The starting design was a 94-residue minibinder that laid its β-sheet against a DUF995 domain-containing protein from Pseudaestuariivita atlantica. All structures and binding effects described here were computed, and none was measured in a laboratory.

Target sequence: MVLGAATAFADPKPKNAKITDSQTVANFYAGTSRIWTGCKGGVYFGGGFEATAYCNKQGPAVAVGKWSVKKGVICSNLTWFWKEGSGVGSKPGDRPNCIAHVTDAEGNIWRRWNDDTDWWRLQPIKDDTKAKKGNAFKGKISRMRRKLNV

Starting binder sequence: SLDENEALFSIDYEGKTAFIDLEKGDKEDEFYVFVDIEGGNHGELILTGEEAAEVEALLALVLEATADADEDDDVVTITNDQILAAAEKYIARI

Predicted starting complex, target first:
């Protein structure tokens, strides 16, 4: 009998974990992109707390806004723009997209998206297929912003 | 994003990540090539004619090299030497 290894890394919040220092969180994300499932795009956490994003689910859209870190939680608040007929549609974010972080007694960092109940080990960027150093979608974002004049 | 009209991928260039974005342009026989090097230069080439045909051929190689990739991980790192050599030519031009 072969015991299968779990393929998911989600867990309840680690016991005795402490809120991860906000500067540690900021240093990890600054200058990186997070790839989102389902839209062939993602967000870039830029210098000066600028955030930009791209998504193409039912048509391409670009976003600009800000990111911040407080009490171990990184949040981005994005305004989205897209082509709508001969004009430009826009939608400010209703709710910031946030990731909370805690550090366990062994020094491992765990993260939780938004209101989720599951926690995931924070992986080094080189080991995370959903993260890249730099702005992975810069070309997409630049073209869309130029075309939409935003 | 990967199809007959576009590809976005990364390569290792001199120890840094370089993002290569190939996209068919608005005009017939036009291709955009956008390059962004982590911590370095970025730029866009708007290529036509024979040069656009070369980008289209590169796009076909990228699609073949990434045929087994998970679509949700749509910024695949490519190590194929032929693709690397072609991408590095565009890097040299920005």
């Amino acid at each position: 009998m072969v015991l299968g290894a779990a393929t998911a890394f989600a867990d309840p919040k680690p016991k005795n974990a402490k809120i991860t220092d906000s500067q540690t969180v900021a240093n990890f994300y600054a200058g990186t992109s997070r790839i989102w499932t389902g839209c062939k795009g993602g967000v870039y956490f830029g210098g000066g707390f600028e955030a930009t994003a791209y998504c193409n689910k039912q048509g391409p859209a670009v976003a600009v806004g800000k990111w911040s870190v407080k009490k171990g939680v990184i949040c981005s608040n994005l305004t989205w723009f897209w082509k709508e007929g001969s004009g430009v549609g826009s939608k400010p974010g209703d709710r910031p997209n946030c990731i909370a972080h805690v550090t366990d007694a062994e020094g491992n960092i765990w993260r939780r998206w938004n209101d989720d109940t599951d926690w995931w080990r924070l992986q080094p960027i080189k080991d995370d297929t959903k993260a890249k150093k730099g702005n992975a979608f810069k070309g997409k974002i630049s073209r869309m912003r130029r075309k939409l004049n935003v | 994003s990967l199809d007959e009209n576009e590809a976005l991928f990364s390569i290792d260039y001199e120890g840094k990540t370089a993002f290569i974005d190939l996209e068919k342009g608005d005009k017939e026989d036009e291709f955009y090539v956008f390059v962004d090097i982590e911590g370095g230069n970025h730029g866009e080439l708007i290529l036509t004619g024979e040069e656009a045909a070369e980008v289209e051929a590169l796009l076909a190689l990228v699609l073949e090299a990434t045929a087994d990739a998970d679509e949700d991980d749509d910024v695949v790192t490519i190590t194929n030497d032929q693709i690397l050599a072609a991408a590095e030519k565009y890097i040299a031009r920005i």

The binder's acidic E6, D21, E23, D26, D36 and E44 formed salt bridges along a basic, largely helical stretch of the target comprising K138, K140, R143, R146 and K147. Binder F34 and Y32 rested on the same helix, while L8 and F19 met the target loop preceding it. Nearby, binder V75 reached from a loop to target I35, K132 and F137.

## Variant 1: F19→E and D21→M

Binder F19, on the second strand, lay against target K132, G134, N135 and A136, while its neighbour D21 formed a salt bridge with target K140. With glutamate and methionine in their places, predicted binding was much weaker, and the starting design remained the running best.

No reliable pose emerged. Losing an aromatic surface and a charge pair together probably explained the drop, though their shares could not be separated.

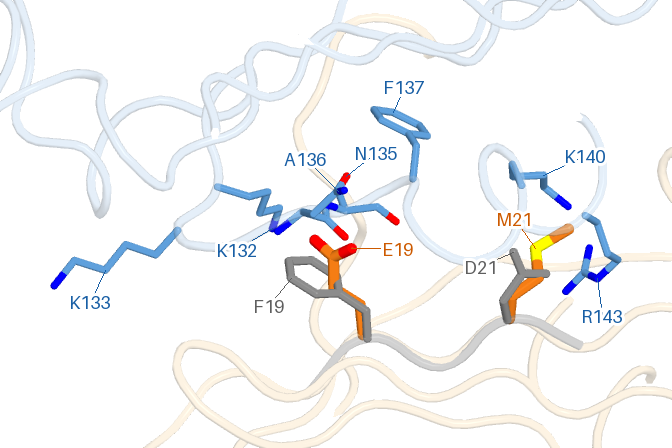
F19→E and D21→M laid onto the earlier pose near target K132, N135, A136 and K140, with old side chains gray, new ones orange and target residues blue. These views use one predicted model apiece and draw its polar contacts as dashes; a bond that most other predictions lack is treated as absent in the text.

## Variant 2: Y32→L and E44→D

Binder Y32, on the third strand, leaned on target R143, and binder E44, on the fourth, paired with target R143 and R146. Shortening both left predicted binding essentially unchanged, and neither mutation was kept.

L32 still touched R143 and D44 held both salt bridges, although binder E23, E38 and H42 lost some contacts. Preserving the packing and the negative charge apparently sufficed here.

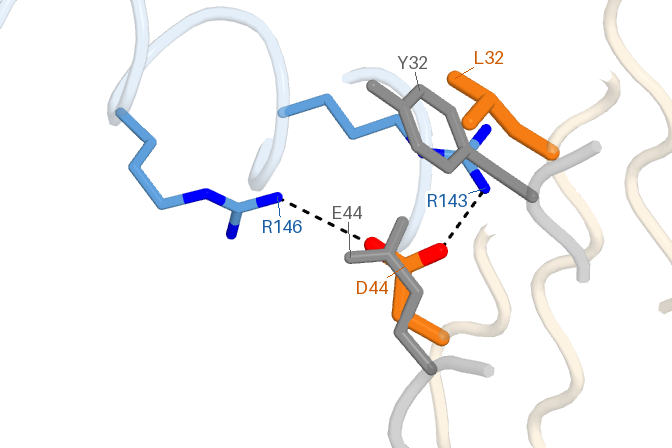
E44→D and Y32→L beside target R143 and R146.

## Variant 3: E44→R and D74→E

These mutations reversed the charge of binder E44, the partner of target R143 and R146, and lengthened binder D74, a loop residue that grazed target I35. The variant scored far below the running best and was dropped.

It could not be placed on the target with confidence. Repulsion between R44 and the target arginines was the likeliest cause, although D74→E was never tested alone.

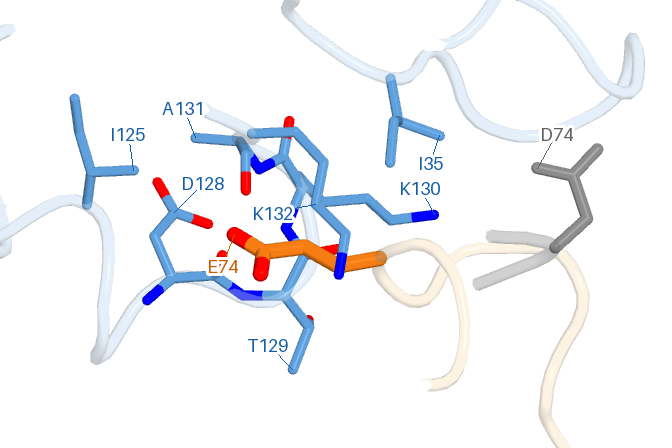
D74→E overlaid on the earlier pose, near target I35, T129, K130 and K132.

## Variant 4: L8→M, F34→L and D36→E

On the binder's first strand, L8 touched target F137. On its third, F34 covered target K138 and G139, and D36 paired with K138. The calculation strongly disfavored the three replacements, and they were discarded.

No dependable binding mode was found. Each mutation preserved hydrophobicity or charge, which suggested that shape or reach mattered at one or more of these positions.

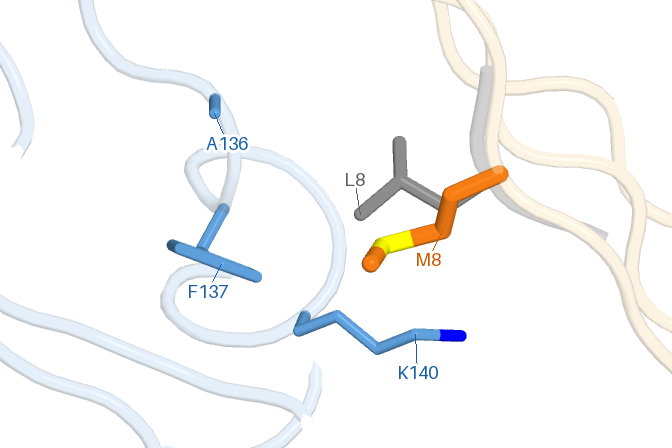
L8→M laid onto the earlier pose beside target A136, F137 and K140.

## Variant 5: F19→M, D21→E and F34→E

Binder F19 lay along the target loop around N135, D21 paired with target K140, and F34 covered target K138 and G139. When all three were replaced, the modelled interaction became much weaker, so the starting design stood.

There was no trustworthy pose to inspect. Both aromatic rings were gone, and an extra acid near the target's lysines apparently could not make up for their packing.

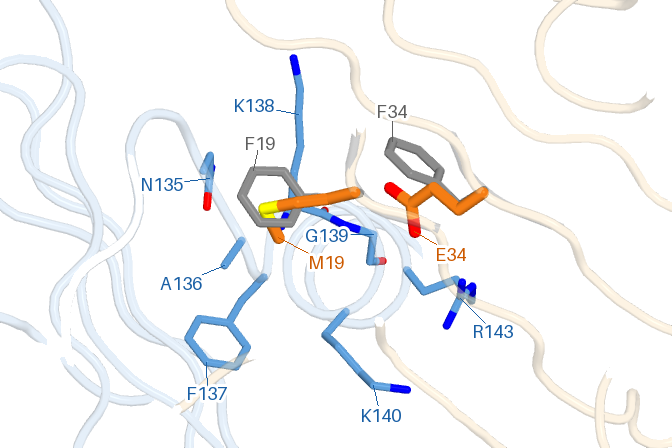
F34→E and F19→M superimposed on the earlier pose, with target N135, A136, K138 and G139.

## Variant 6: F19→Y and D74→V

A hydroxyl was added to binder F19, which contacted target K132 and G134 through A136. Binder D74, at the edge of target I35, became valine. Predicted binding was stronger, and this variant became the running best.

Y19 hydrogen-bonded to the backbone of target K133 while staying against N135 and A136. V74 settled among target I35, T37, K40 and F137, a partly hydrophobic patch that plausibly suited valine better than aspartate. Either mutation or both could have supplied the gain, which came despite binder D36 losing its salt bridge and H42 its hydrogen bond to target K138.

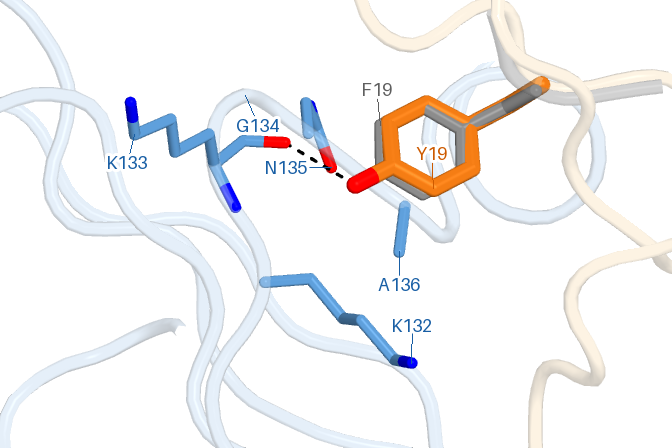
F19→Y alongside target K132, K133, G134, N135 and A136.

## Variant 7: D36→N and Y90→F

Binder D36 now simply rested against target K138, and Y90, in the binder's second helix, had no lasting target contact. Predicted binding was about the same after both mutations, and the running best was retained.

N36 stayed against K138 and added a hydrogen bond to the backbone of target N135. An amide can donate such a bond where a carboxylate cannot, but the extra contact brought no clear net benefit in this pairing.

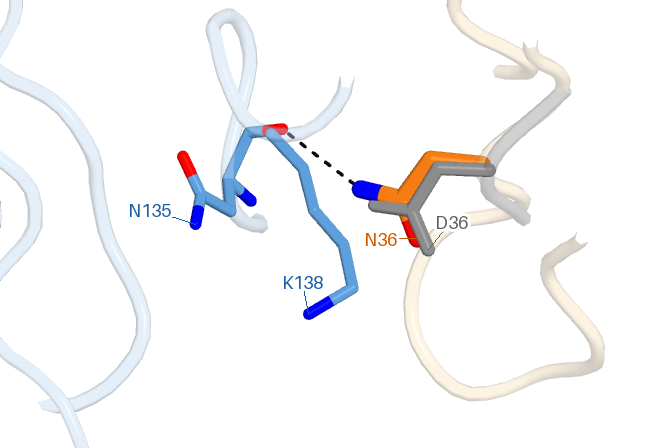
D36→N next to target N135 and K138.

## Variant 8: L8→N, Y32→M and E71→L

In the running best, binder L8 sat against target F137 and K140, Y32 leaned on target R143, and the loop residue E71 brushed target K40. Their replacement sharply reduced predicted binding and was not carried forward.

N8 hydrogen-bonded to the backbone of target A136 but gave up the leucine's packing. M32 still met R143, and L71 made no persistent contact. Elsewhere, among other shifts, binder D36 regained its salt bridge to target K138 while E44 lost its bridge to target R143. Removing hydrophobic cover from F137 was a plausible cause, though it was not isolated.

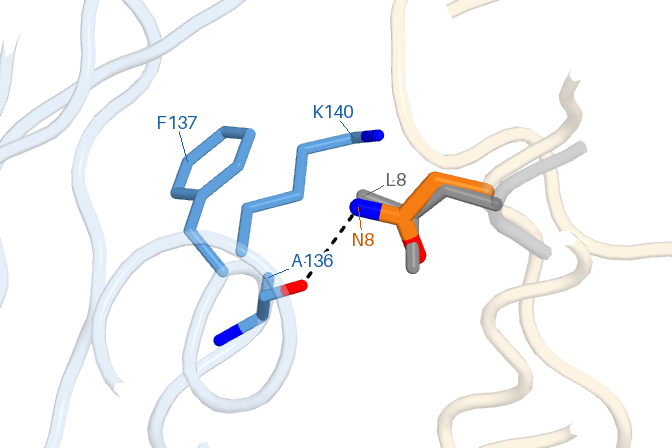
L8→N beside target A136, F137 and K140.

## Variant 9: D36→Y, E38→N and H42→W

Binder D36 and H42, on adjacent strands, both touched target K138, while the binder's loop residue E38 lay against target K133. This combination was heavily disfavored by the calculation and was set aside.

The binder had no well-defined placement. Two larger aromatic side chains may have crowded K138, and losing the charge at position 38 may have added to the cost.

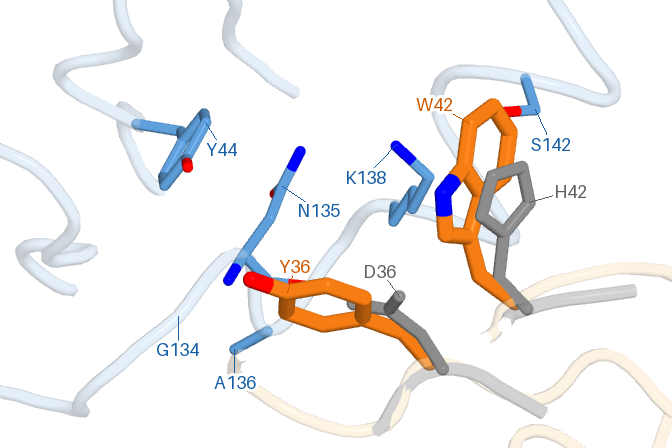
H42→W and D36→Y overlaid on the earlier pose, near target N135, K138 and S142.

## Variant 10: D36→S, V75→T and T77→D

Binder D36 touched target K138, and V75 combined a backbone hydrogen bond to target K132 with packing against F137. Binder T77, also in a loop, had no regular partner. Predicted binding was far weaker with these mutations, leaving the running best in place.

No convincing complex was obtained. Threonine resembles valine in shape but may have put a hydroxyl where F137 favored a nonpolar neighbour. The other two mutations could also have contributed.

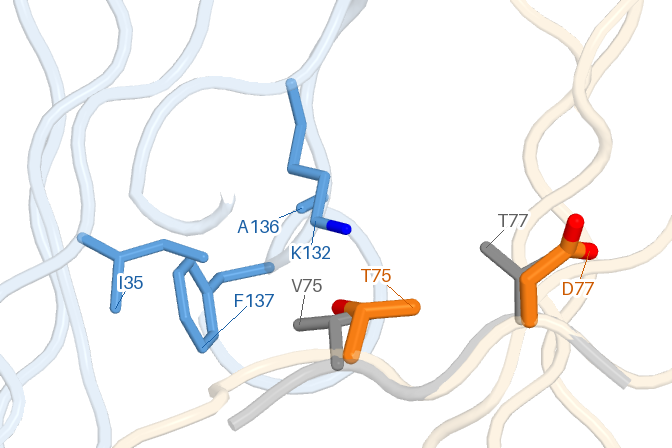
V75→T and T77→D laid onto the earlier pose, with target I35, K132, A136 and F137.

## Variant 11: D26→E, E44→W and T77→Q

The binder's loop residue D26 paired with target K147, E44 bridged target R143 and R146, and T77 made no sustained contact. The variant scored well below the running best, a large drop, and was not kept.

Its pose was uncertain. As in variant 3, position 44 had lost its acid, so forfeiting the arginine salt bridges was a likely contributor, perhaps compounded by tryptophan's bulk.

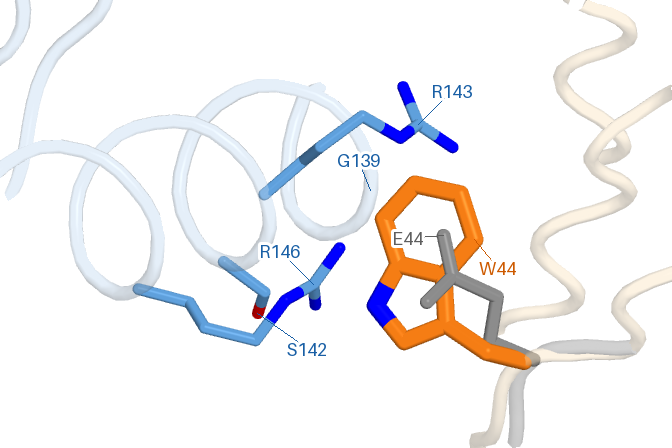
E44→W superimposed on the earlier pose beside target G139, S142, R143 and R146.

## Variant 12: K16→R, T17→P and D36→N

Binder K16 and T17, on the second strand, had no stable target contacts, while D36 rested against target K138. The three mutations together improved predicted binding, and all passed into the new running best.

N36 again hydrogen-bonded to the backbone of target N135. P17 only grazed target K133, and R16 found no steady partner. Binder Y19, E38 and D73 gained packing against target K132, G134 and T129, respectively. Because D36→N had brought no clear gain in variant 7, the mutations at 16 and 17 may have helped by subtly adjusting the fit, but none could be credited individually.

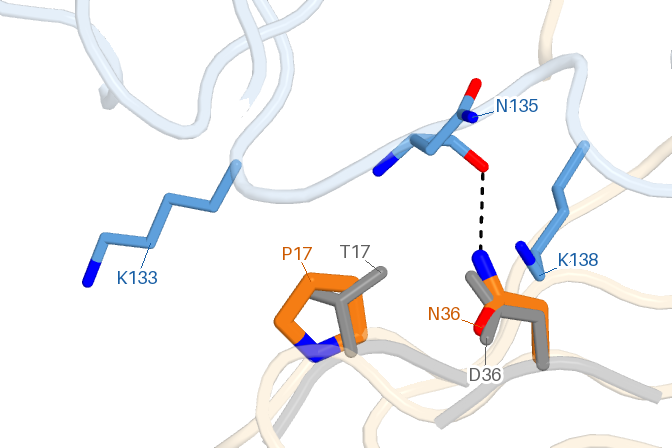
D36→N and T17→P with target K133, N135 and K138.

## Variant 13: L2→I, P17→T and V74→F

Binder L2, near the N-terminus, lightly touched target K40, P17 skimmed target K133, and V74 nestled among target I35, T37, K40 and F137. The modelled interaction got weaker with these mutations, and variant 12 remained the running best.

Neither I2 nor T17 held a contact, and F74 kept I35 and T37 but lost K40 and F137. Binder L8 and D73 also lost packing, although E23 regained a salt bridge to target K140. Phenylalanine may have fitted the patch less well than compact valine, but removing the proline could also have mattered.

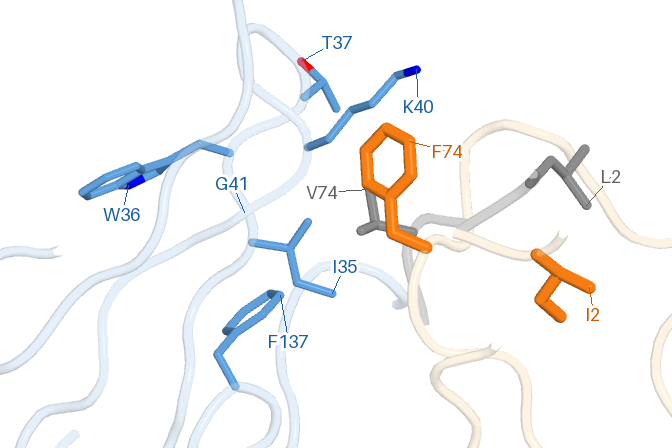
V74→F and L2→I near target I35, T37, K40 and F137.

## Variant 14: F34→Y, E38→Q and E44→M

Binder F34 covered target K138, G139 and S142, E38 touched target K133 and G134, and E44 paired with target R143 and R146. Predicted binding was greatly reduced in this variant, which was discarded.

No pose could be assigned reliably. Two acids had been removed opposite a basic surface, with E44 the stronger suspect given its salt bridges. The hydroxyl of Y34 may also have fitted poorly against the target helix.

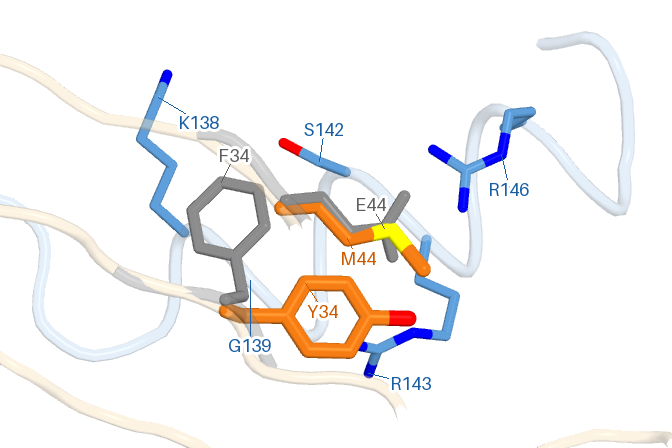
F34→Y and E44→M overlaid on the earlier pose along target K138, G139, S142, R143 and R146.

## Variant 15: L8→S, E38→S and E44→D

Three binder side chains were shortened: L8, which met target F137 and K140; E38, which met target K133 and G134; and E44, which paired with target R143 and R146. The calculation strongly disfavored the result, and the running best was unchanged.

The variant lacked a credible pose. Since E44→D had been tolerated in variant 2, suspicion fell on the serines. A cost from L8→S would agree with variant 8, where a polar residue at that position also accompanied a large loss.

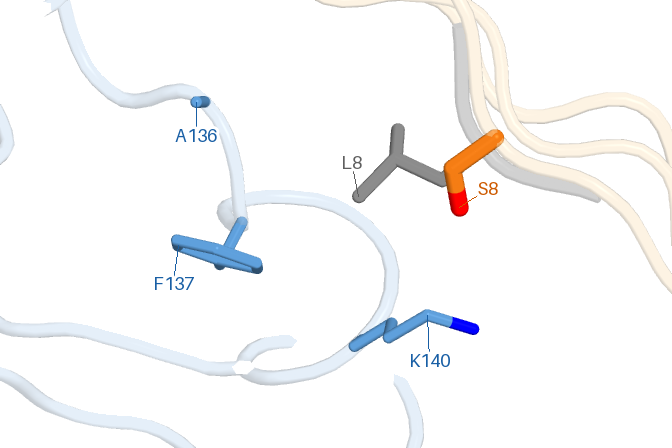
L8→S laid onto the earlier pose next to target A136, F137 and K140.

## The resulting design

Variant 12 was the best design overall: SLDENEALFSIDYEGRPAYIDLEKGDKEDEFYVFVNIEGGNHGELILTGEEAAEVEALLALVLEATADADEDDVVVTITNDQILAAAEKYIARI

It carried K16→R, T17→P, F19→Y, D36→N and D74→V. Its predicted binding was much stronger than that of the starting design, and its interface was modelled with confidence.

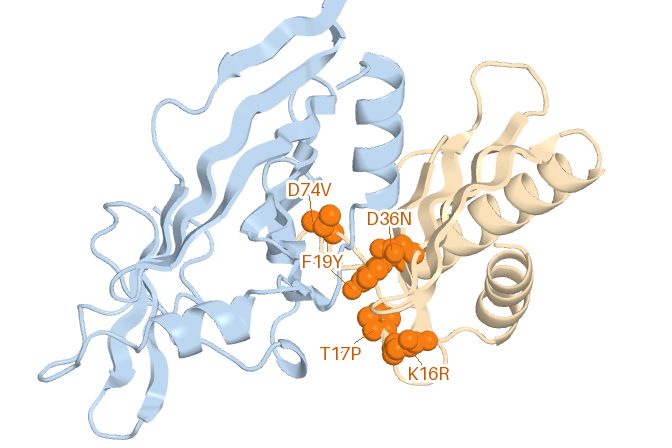
The whole final complex, with the target pale blue, the binder pale orange and the side chains that differ from the start as orange spheres.

The predictions favored a binder that combined close nonpolar packing around target F137 with acids facing the basic helix. Binder L8, V74 and V75 supplied that packing, while E6 and D21 paired with target K140, E23 with R143, and E44 with R143 and R146. Binder F34 covered the helix around target G139, and Y19 and N36 hydrogen-bonded to the target backbone at K133 and N135. Leucine at binder position 32 and aspartate at 44 were tolerated together.

Because mutations always came in groups, the lessons for single positions were inferences. On that basis, the predictions favored keeping aromatic rings at binder positions 19 and 34, an acid at 44 and a compact hydrophobic residue at 74. They argued against polar side chains at 8 and 75, and against added bulk at 36 and 42 beside target K138.